The surface this nanobody covers is a short stretch of helix, the loop after it and the strand that follows, on the sugar fermentation stimulation protein homolog from Desulfitobacterium hafniense. All structures and outcomes here are computed predictions, and none comes from an experiment.

Target sequence: MKYTNIREGQFLSRPNRFIAKVEIDGKEEICHVKNTGRCRELLIPGVTVFLQEADFEHRKTKYDLIGVRKGNRLINMDSQVPNKVFCEWLEKGYFQELQHIKQEQTFRNSRFDFYLEAGQRKIFVEVKGVTLEEEGVALFPDAPTERGVKHLRELSQAVAAGYEAYVVFIIQMKDIHYFTPNIKTHQAFGDALIQADKQGVKILALDCEVTEDSIEAGDFVTVKLVEG

Starting nanobody: EVQLLESGGGEVQPGGSLRLSCAASGFTISDASMSWYRQAPGKQREWVSVIYTGGSIRYAESVKGRFTISRDNAKNTLYLQMSSLRAEDTAVYYCTSLRAIDPDGMHLKRYWGQGTLVTVKP

The two are predicted to dock like this:
């Protein structure tokens, strides 16, 4: 996936979850943040950020903030792009005989990001974007997520009903040693992930090749589950 | 009705070149992700290359630098230019499209061609 019209800037402040103030070419600009998470470890005054220049004819903000430099690491922070990255990755044939890809598909009272038909296999997939990293370890979630816990339980119900079910973590950066649930932030998510694994839900983690104007799925990353 | 018709397969010596074509009908190829897959005898079908709707191109590591995917939108035709061919490139090559079949782009369906045989003789 490639962005158009990328500009580089310096992050100044984040007055609310939707808005960042960024210095671009010596001018302060009001930018939309494409991630409603806190991102407090990423958006620190003075850091280099990357912005897509939007069609401002109908918009108050000229720019969408999509990327940030954390030390030598470039991190995509667009919360909407993980599903597109996953969909593009499916073209590379991980699922043999993939015939149908359906987005936002309902199973009973749950809506999953993807439903796949691959040969005779019927597969539900939930995709989670990961932007939190500590010392080369990718962590999810960055804040408590009861919705994430519910999704994992519902994936397990799909397995019990005869479907395959996957949760896929798209790590929006490169150079990650392993992925593990962020128990310090949300113990219940970690517990739910362990239970989903025991109940037959498949867990994948993929890092990404990230540039100032692109993001693409890269390599599998080891998933380490943590009990208790 | 969507159809994908491959041509250009045949026998070639190691180090030789072939150009595969895939004529598409029933849709506009620029509106789909267009890919080449191949299947060697006794093996599963494997991905070779893709050109996405946005024009981005990717290759399997085994063919990178030797194969070139392209499309001609005016002729509604996908190509695979193969060079420096090796014995392990012997396979049936399939053209495939992955395209939206609903107005909102929420349902992608994959379509396959019949395949064209490429044989690299020792």

Numbering runs sequentially along each chain, with no antibody scheme. At the start, the binder's Ser35, Tyr37, Val50, Tyr52, Leu98 and Arg110 surround Glu91 on the target helix, while Trp47 rests against target Lys92. CDR3 pairs with the target strand through backbone hydrogen bonds from Met106, Leu108 and Arg110 to target Gln103, Ile101 and Gln99, respectively. Each mutant is built on and compared with the reference, meaning the best design so far.

Bottom line on G105L: much poorer predicted binding. Binder Gly105 in CDR3 only grazes target Gln103, yet with leucine there the complex cannot be modelled reliably. The loop may need a backbone shape that glycine adopts more easily.

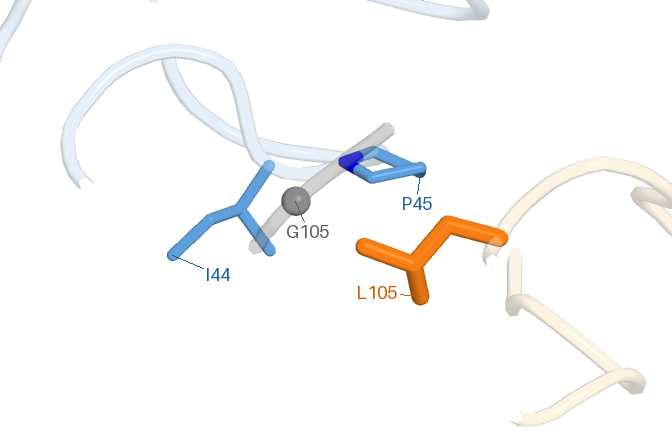
G105L near target Ile44 and Pro45, with the old binder laid onto the new pose, the old residue gray, the new one orange and the target's residues blue. Dashes in these pictures mark polar contacts in a single prediction; only those that persist from model to model count as bonds in the text.

The V50K mutant looks like a far worse binder than the reference in the prediction. Val50 in CDR2 sits against target Glu91, and the lysine version finds no dependable pose. A positive charge beside a glutamate sounds attractive, but this crowded spot probably lacks room for a long side chain.

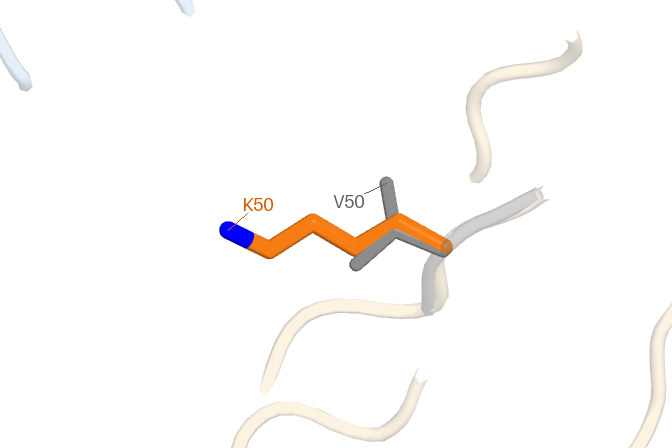
V50K, with the old binder laid onto the new pose and no target residue close enough to draw.

Bearing M106Q, the binder is predicted to bind less strongly. Glutamine keeps methionine's backbone bond and packing with target Gln103 but no longer lies against Glu104. The binder's Tyr37 and Arg45 also let go of target Gly93 and Gln96, which may contribute.

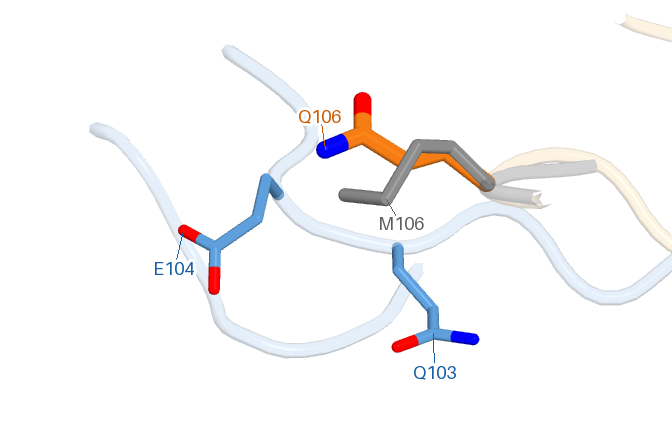
M106Q beside target Gln103 and Glu104.

Swap in M106N and the binder is expected to bind much like the reference. Asparagine also holds target Gln103 and gives up Glu104, so losing that contact is unlikely to explain the glutamine result by itself.

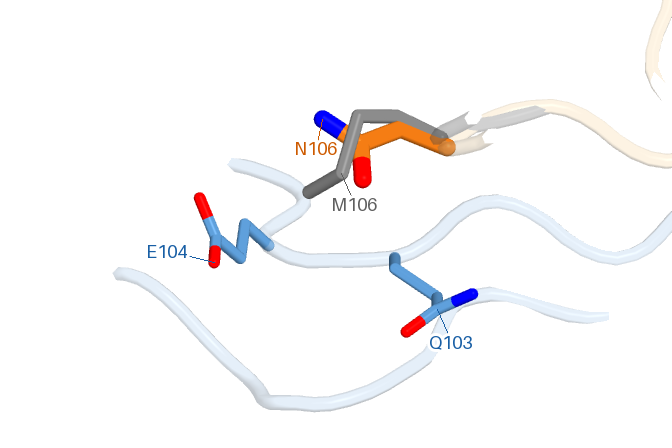
M106N beside target Gln103 and Glu104.

Bottom line on M106I: far poorer computed binding. The backbone bond to target Gln103 survives, but packing against both Gln103 and Glu104 goes. Isoleucine branches close to the backbone, which may keep it from lying along the target as methionine does.

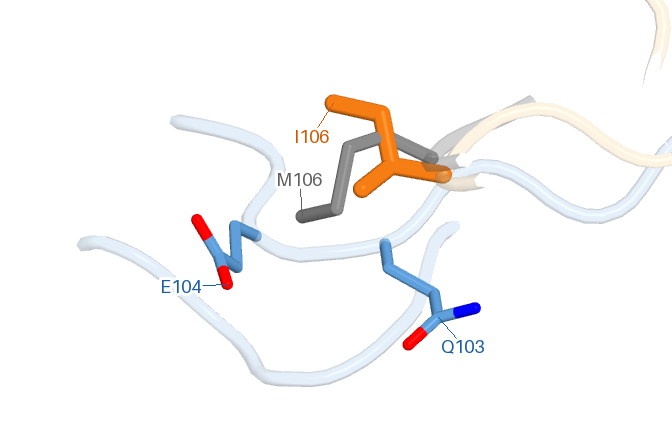
M106I with target Gln103 and Glu104.

The S33Y/V50H/K109S mutant is modelled as a far worse binder. Tyr33 brushes target Glu88 where serine brushed Glu91, His50 touches target Lys92 as well as Glu91, and Ser109 hydrogen-bonds to target His100 where lysine packed against it. Binder Tyr52 slips off Glu91. Crowding at the helix is plausible, but no single mutation can be blamed.

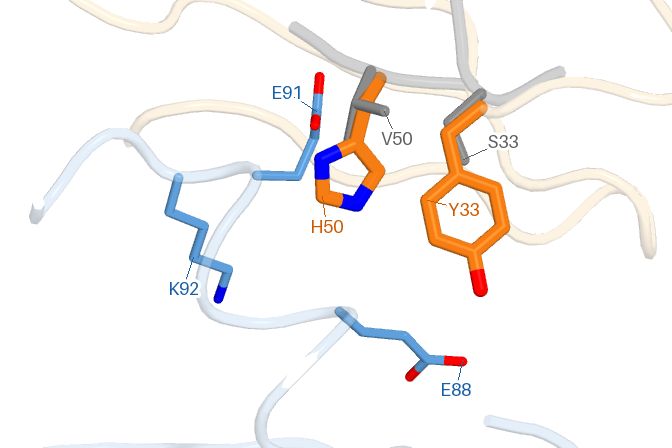
V50H and S33Y among target Glu88, Glu91 and Lys92.

Bearing V50N/M106H/R110L, the binder is predicted to bind far less strongly. It adopts a different pose, with Asn50 near target Lys184, His106 backbone-bonded to target Leu225, and Leu110 contacting target Ile183 and Glu227. The original contacts of these positions are gone, including Arg110's salt bridge to target Glu91, which leucine cannot make.

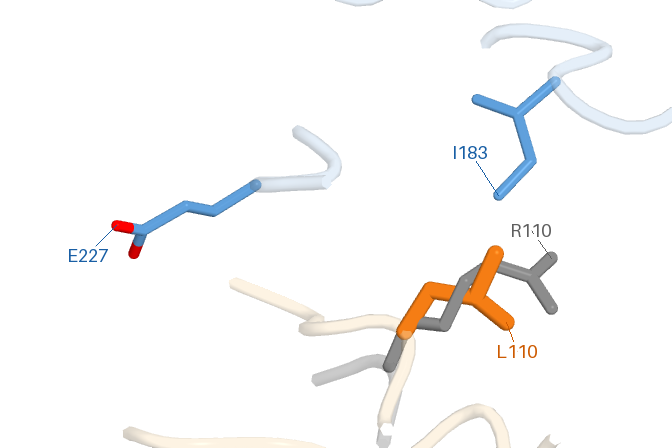
R110L with target Ile183 and Glu227, the old binder laid onto the new pose.

Swap in K109H and the computed result is a much weaker binder. Lysine lies against target His100, whereas the shorter, stiffer histidine only skims it and Gln99. Despite some new contacts elsewhere, binder Tyr37 and Arg45 release target Gly93 and Gln96, and binder Arg58 comes close to the similarly charged target Lys92.

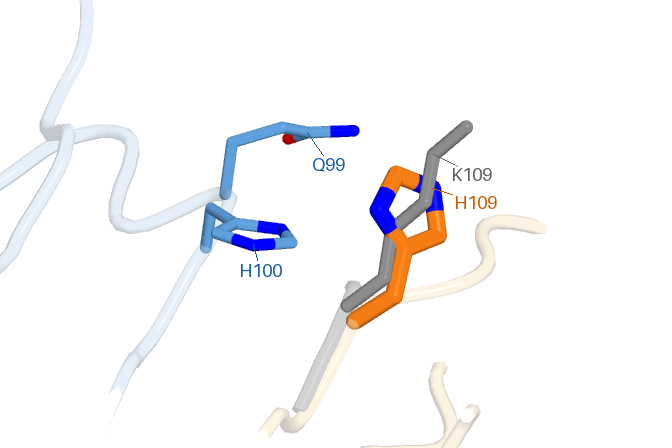
K109H beside target Gln99 and His100.

Bottom line on S35N/V50R/M106Q: much poorer predicted binding. No trustworthy pose emerges, so the new contacts are unknown. Binder Ser35 and Val50 both meet target Glu91, and enlarging them may overfill that site, while M106Q is already unfavorable alone.

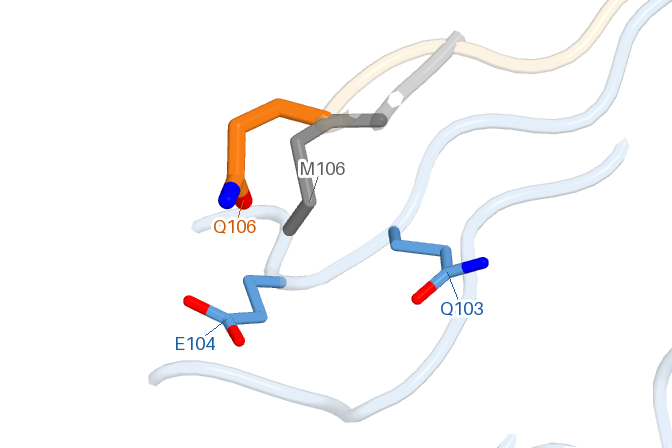
M106Q with target Gln103 and Glu104.

The K109Q mutant looks like a slightly better binder in the prediction, and it becomes the reference. Glutamine rests on target His100 just as lysine does, so the contacts don't explain the gain. Perhaps a flexible, uncharged side chain suits that neighbor a little better.

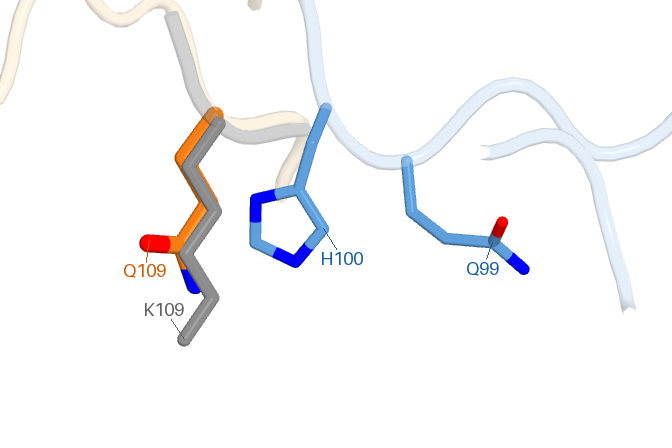
K109Q beside target Gln99 and His100.

Bearing H107E, the binder is expected to bind less strongly than this new reference. Glutamate reproduces histidine's hydrogen bond to target His100 and its packing against His100 and Lys102. Nearby, binder Gln109 leaves His100 for the backbone of target Gln99, but the contacts give no clear cause for the drop.

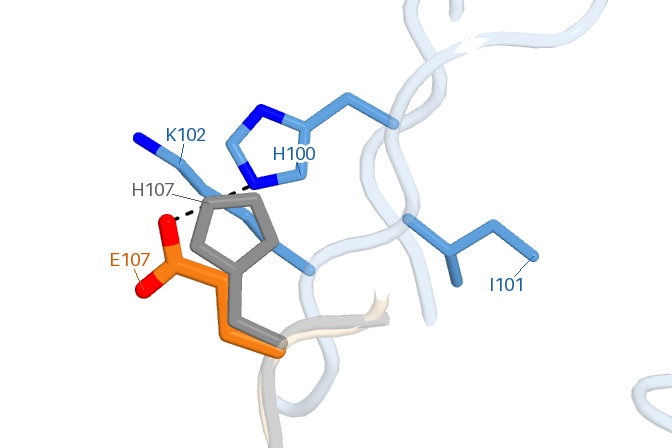
H107E with target His100, Ile101 and Lys102.

Swap in S35R/R58H/L98M and the binder ends up far weaker by prediction, with no reliable placement. In the reference, Ser35 hydrogen-bonds to target Glu91, Arg58 forms a salt bridge with target Glu216, and binder Leu98 nestles against target Glu91 and Ile101. An arginine may not fit in serine's space, though the effects can't be separated.

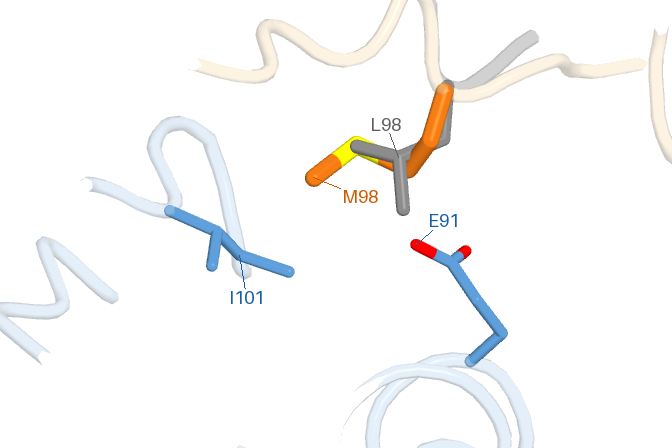
L98M with target Glu91 and Ile101.

Bottom line on A100S/H107E/Q109Y: predicted binding is essentially unaffected. Binder position 100 makes no lasting contact as alanine or serine. Glu107 keeps the hydrogen bond to target His100, and Tyr109 covers His100 while adding packing and a hydrogen bond with target Gln99. That broader contact might offset the cost of H107E, but these mutations are not carried forward.

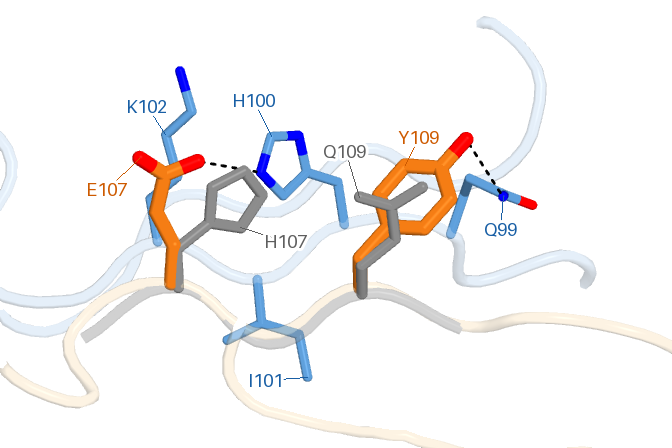
H107E and Q109Y along target Gln99, His100, Ile101 and Lys102.

The M106L mutant is modelled as a worse binder than the reference. Leucine preserves methionine's contacts with target Gln103 and Glu104, but neighboring binder His107 loses its hydrogen bond and packing with target His100. The cost may therefore be indirect.

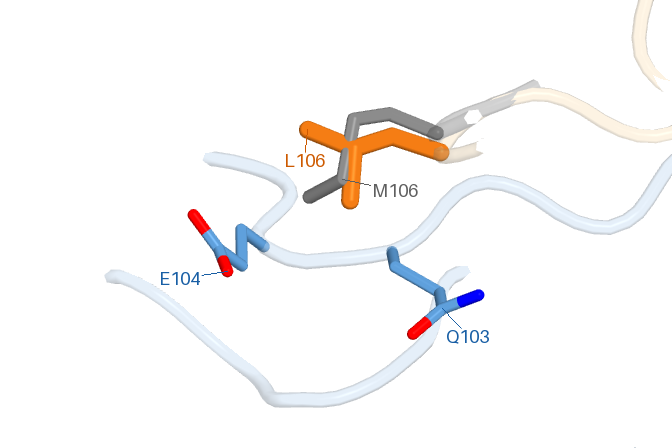
M106L beside target Gln103 and Glu104.

Bearing R99K/M106L/H107E, the binder has lower predicted affinity. Binder position 99 has no steady partner before or after, Leu106 keeps methionine's contacts, and Glu107 trades target His100 for a salt bridge with Lys102. Binder Gln109 also leaves His100, and Val50 and Arg45 lose target Glu91 and Glu97, respectively. The new charge pair apparently doesn't compensate.

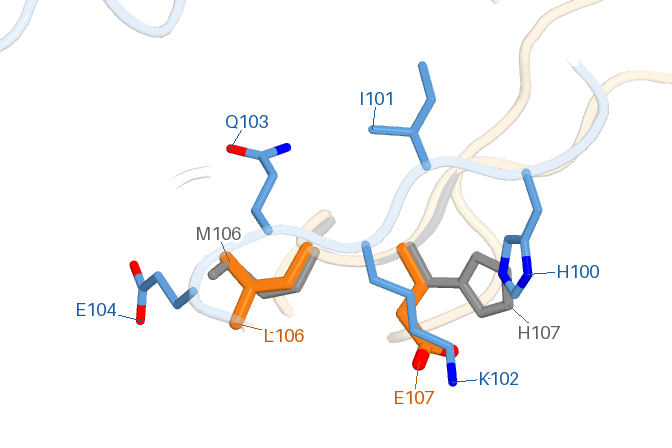
M106L and H107E along the target from His100 to Glu104.

Swap in S56T and the binder is computed to bind about like the reference, which stays in place. Neither serine nor threonine at this CDR2 position touches the target consistently, so the extra methyl group probably matters little.

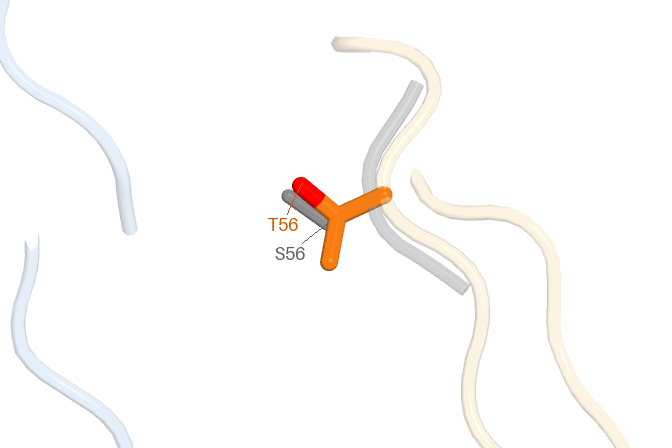
S56T, with no target residue near enough to draw.

Bottom line on Y52T: slightly improved predicted binding, making this the reference. Tyrosine hydrogen-bonds to the backbone of target Glu88 and lies against Glu88 and Glu91, while the smaller threonine meets Glu91 and Lys92. Binder Ser35 and Tyr37 lose their hydrogen bonds to Glu91 as Ser33 gains one to its backbone. The helix seems to accept more than one arrangement of partners.

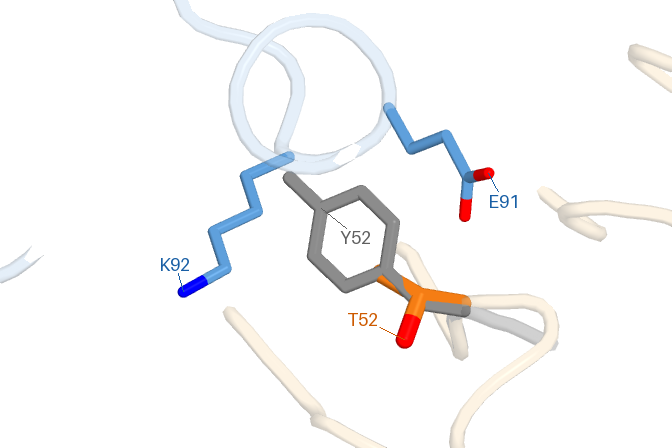
Y52T with target Glu91 and Lys92, the old binder laid onto the new pose.

The T52Y/R58D/M106L mutant looks like a better binder in the prediction and takes over as the reference. Tyr52 regains target Glu88, binder Ser35 and Tyr37 bond to target Glu91 again, and Leu106 retains methionine's contacts. Where Arg58 bonded to the backbone of target Lys92 and touched Tyr94, Asp58 packs against Lys92 and forms a salt bridge with it, despite the nearby negative charge of target Glu216.

This design differs from the earlier, unfavorable M106L mutant only by R58D, which points to that mutation as the useful one. The likely reason is that it replaces a positive charge beside the target's lysine.

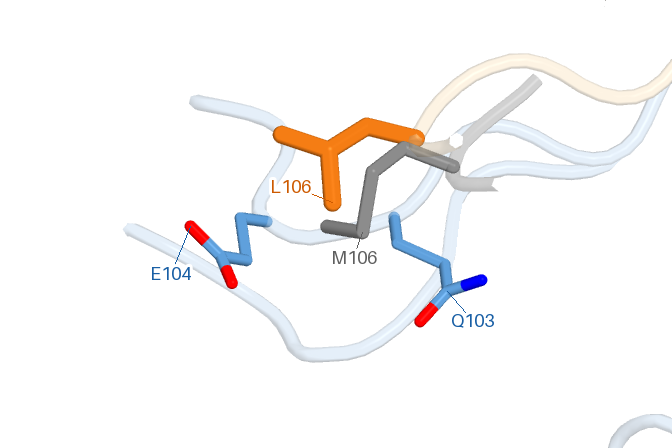
M106L with target Gln103 and Glu104.

Bearing D58A/H107E/Q109E, the binder has about unchanged predicted strength, so the reference stands. Ala58 loses the salt bridge and hardly reaches target Lys92 or Glu216. Glu107 keeps the hydrogen bond to target His100, Glu109 only grazes that histidine, and Leu106 comes off target Glu104. Removing Arg58 may thus matter more than gaining the salt bridge, though the accompanying mutations could mask a loss.

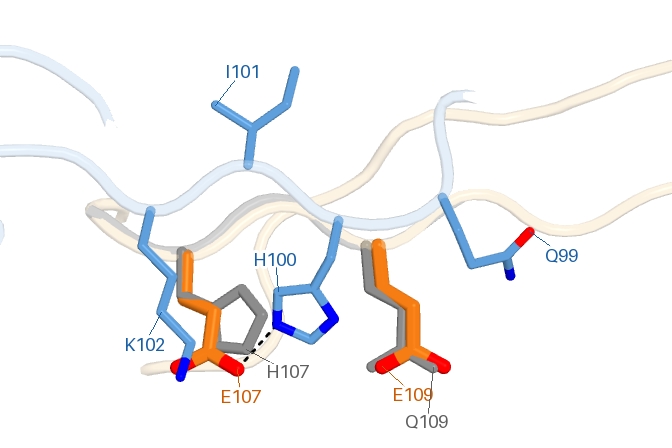
H107E and Q109E along target Gln99, His100, Ile101 and Lys102.

The best design overall is the starting nanobody with R58D/M106L/K109Q. It is predicted to bind far better than the start, and its interface is modelled with confidence.

Final sequence: EVQLLESGGGEVQPGGSLRLSCAASGFTISDASMSWYRQAPGKQREWVSVIYTGGSIDYAESVKGRFTISRDNAKNTLYLQMSSLRAEDTAVYYCTSLRAIDPDGLHLQRYWGQGTLVTVKP

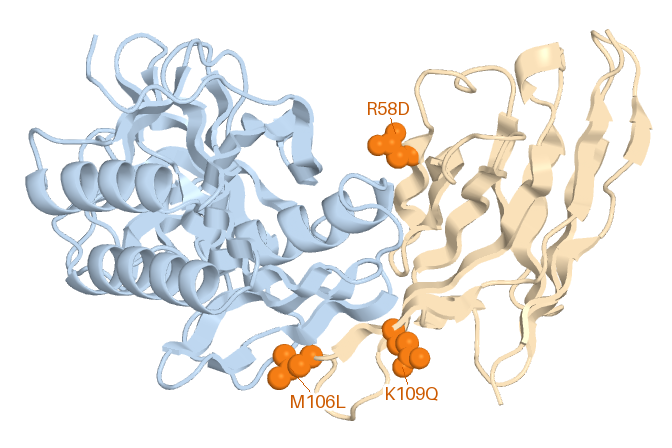
The whole final complex, with the target pale blue, the binder pale orange and the side chains changed by R58D/M106L/K109Q as orange spheres.

At the target helix, the predictions favor a close fit around Glu91: hydrogen bonds from binder Ser35 and Tyr37, nonpolar packing from Val50 and Leu98, and a salt bridge from Arg110. Binder position 52 accepts tyrosine or threonine. Beside target Lys92 they favor aspartate over arginine at binder position 58, with alanine tolerated in one combination.

Along the target strand, they favor backbone pairing through binder positions 106, 108 and 110, plus contact with target His100 from His107 and an uncharged glutamine at 109. Methionine and asparagine fare best as single choices at 106, so leucine's presence in the final design is no evidence that it helps. The changes to avoid, by these predictions, are leucine in place of Gly105, isoleucine or glutamine at 106, glutamate at 107 on its own, histidine at 109 and lysine at 50. Every combination that enlarges binder position 35 or 50 also fares badly, so compact side chains look safest there.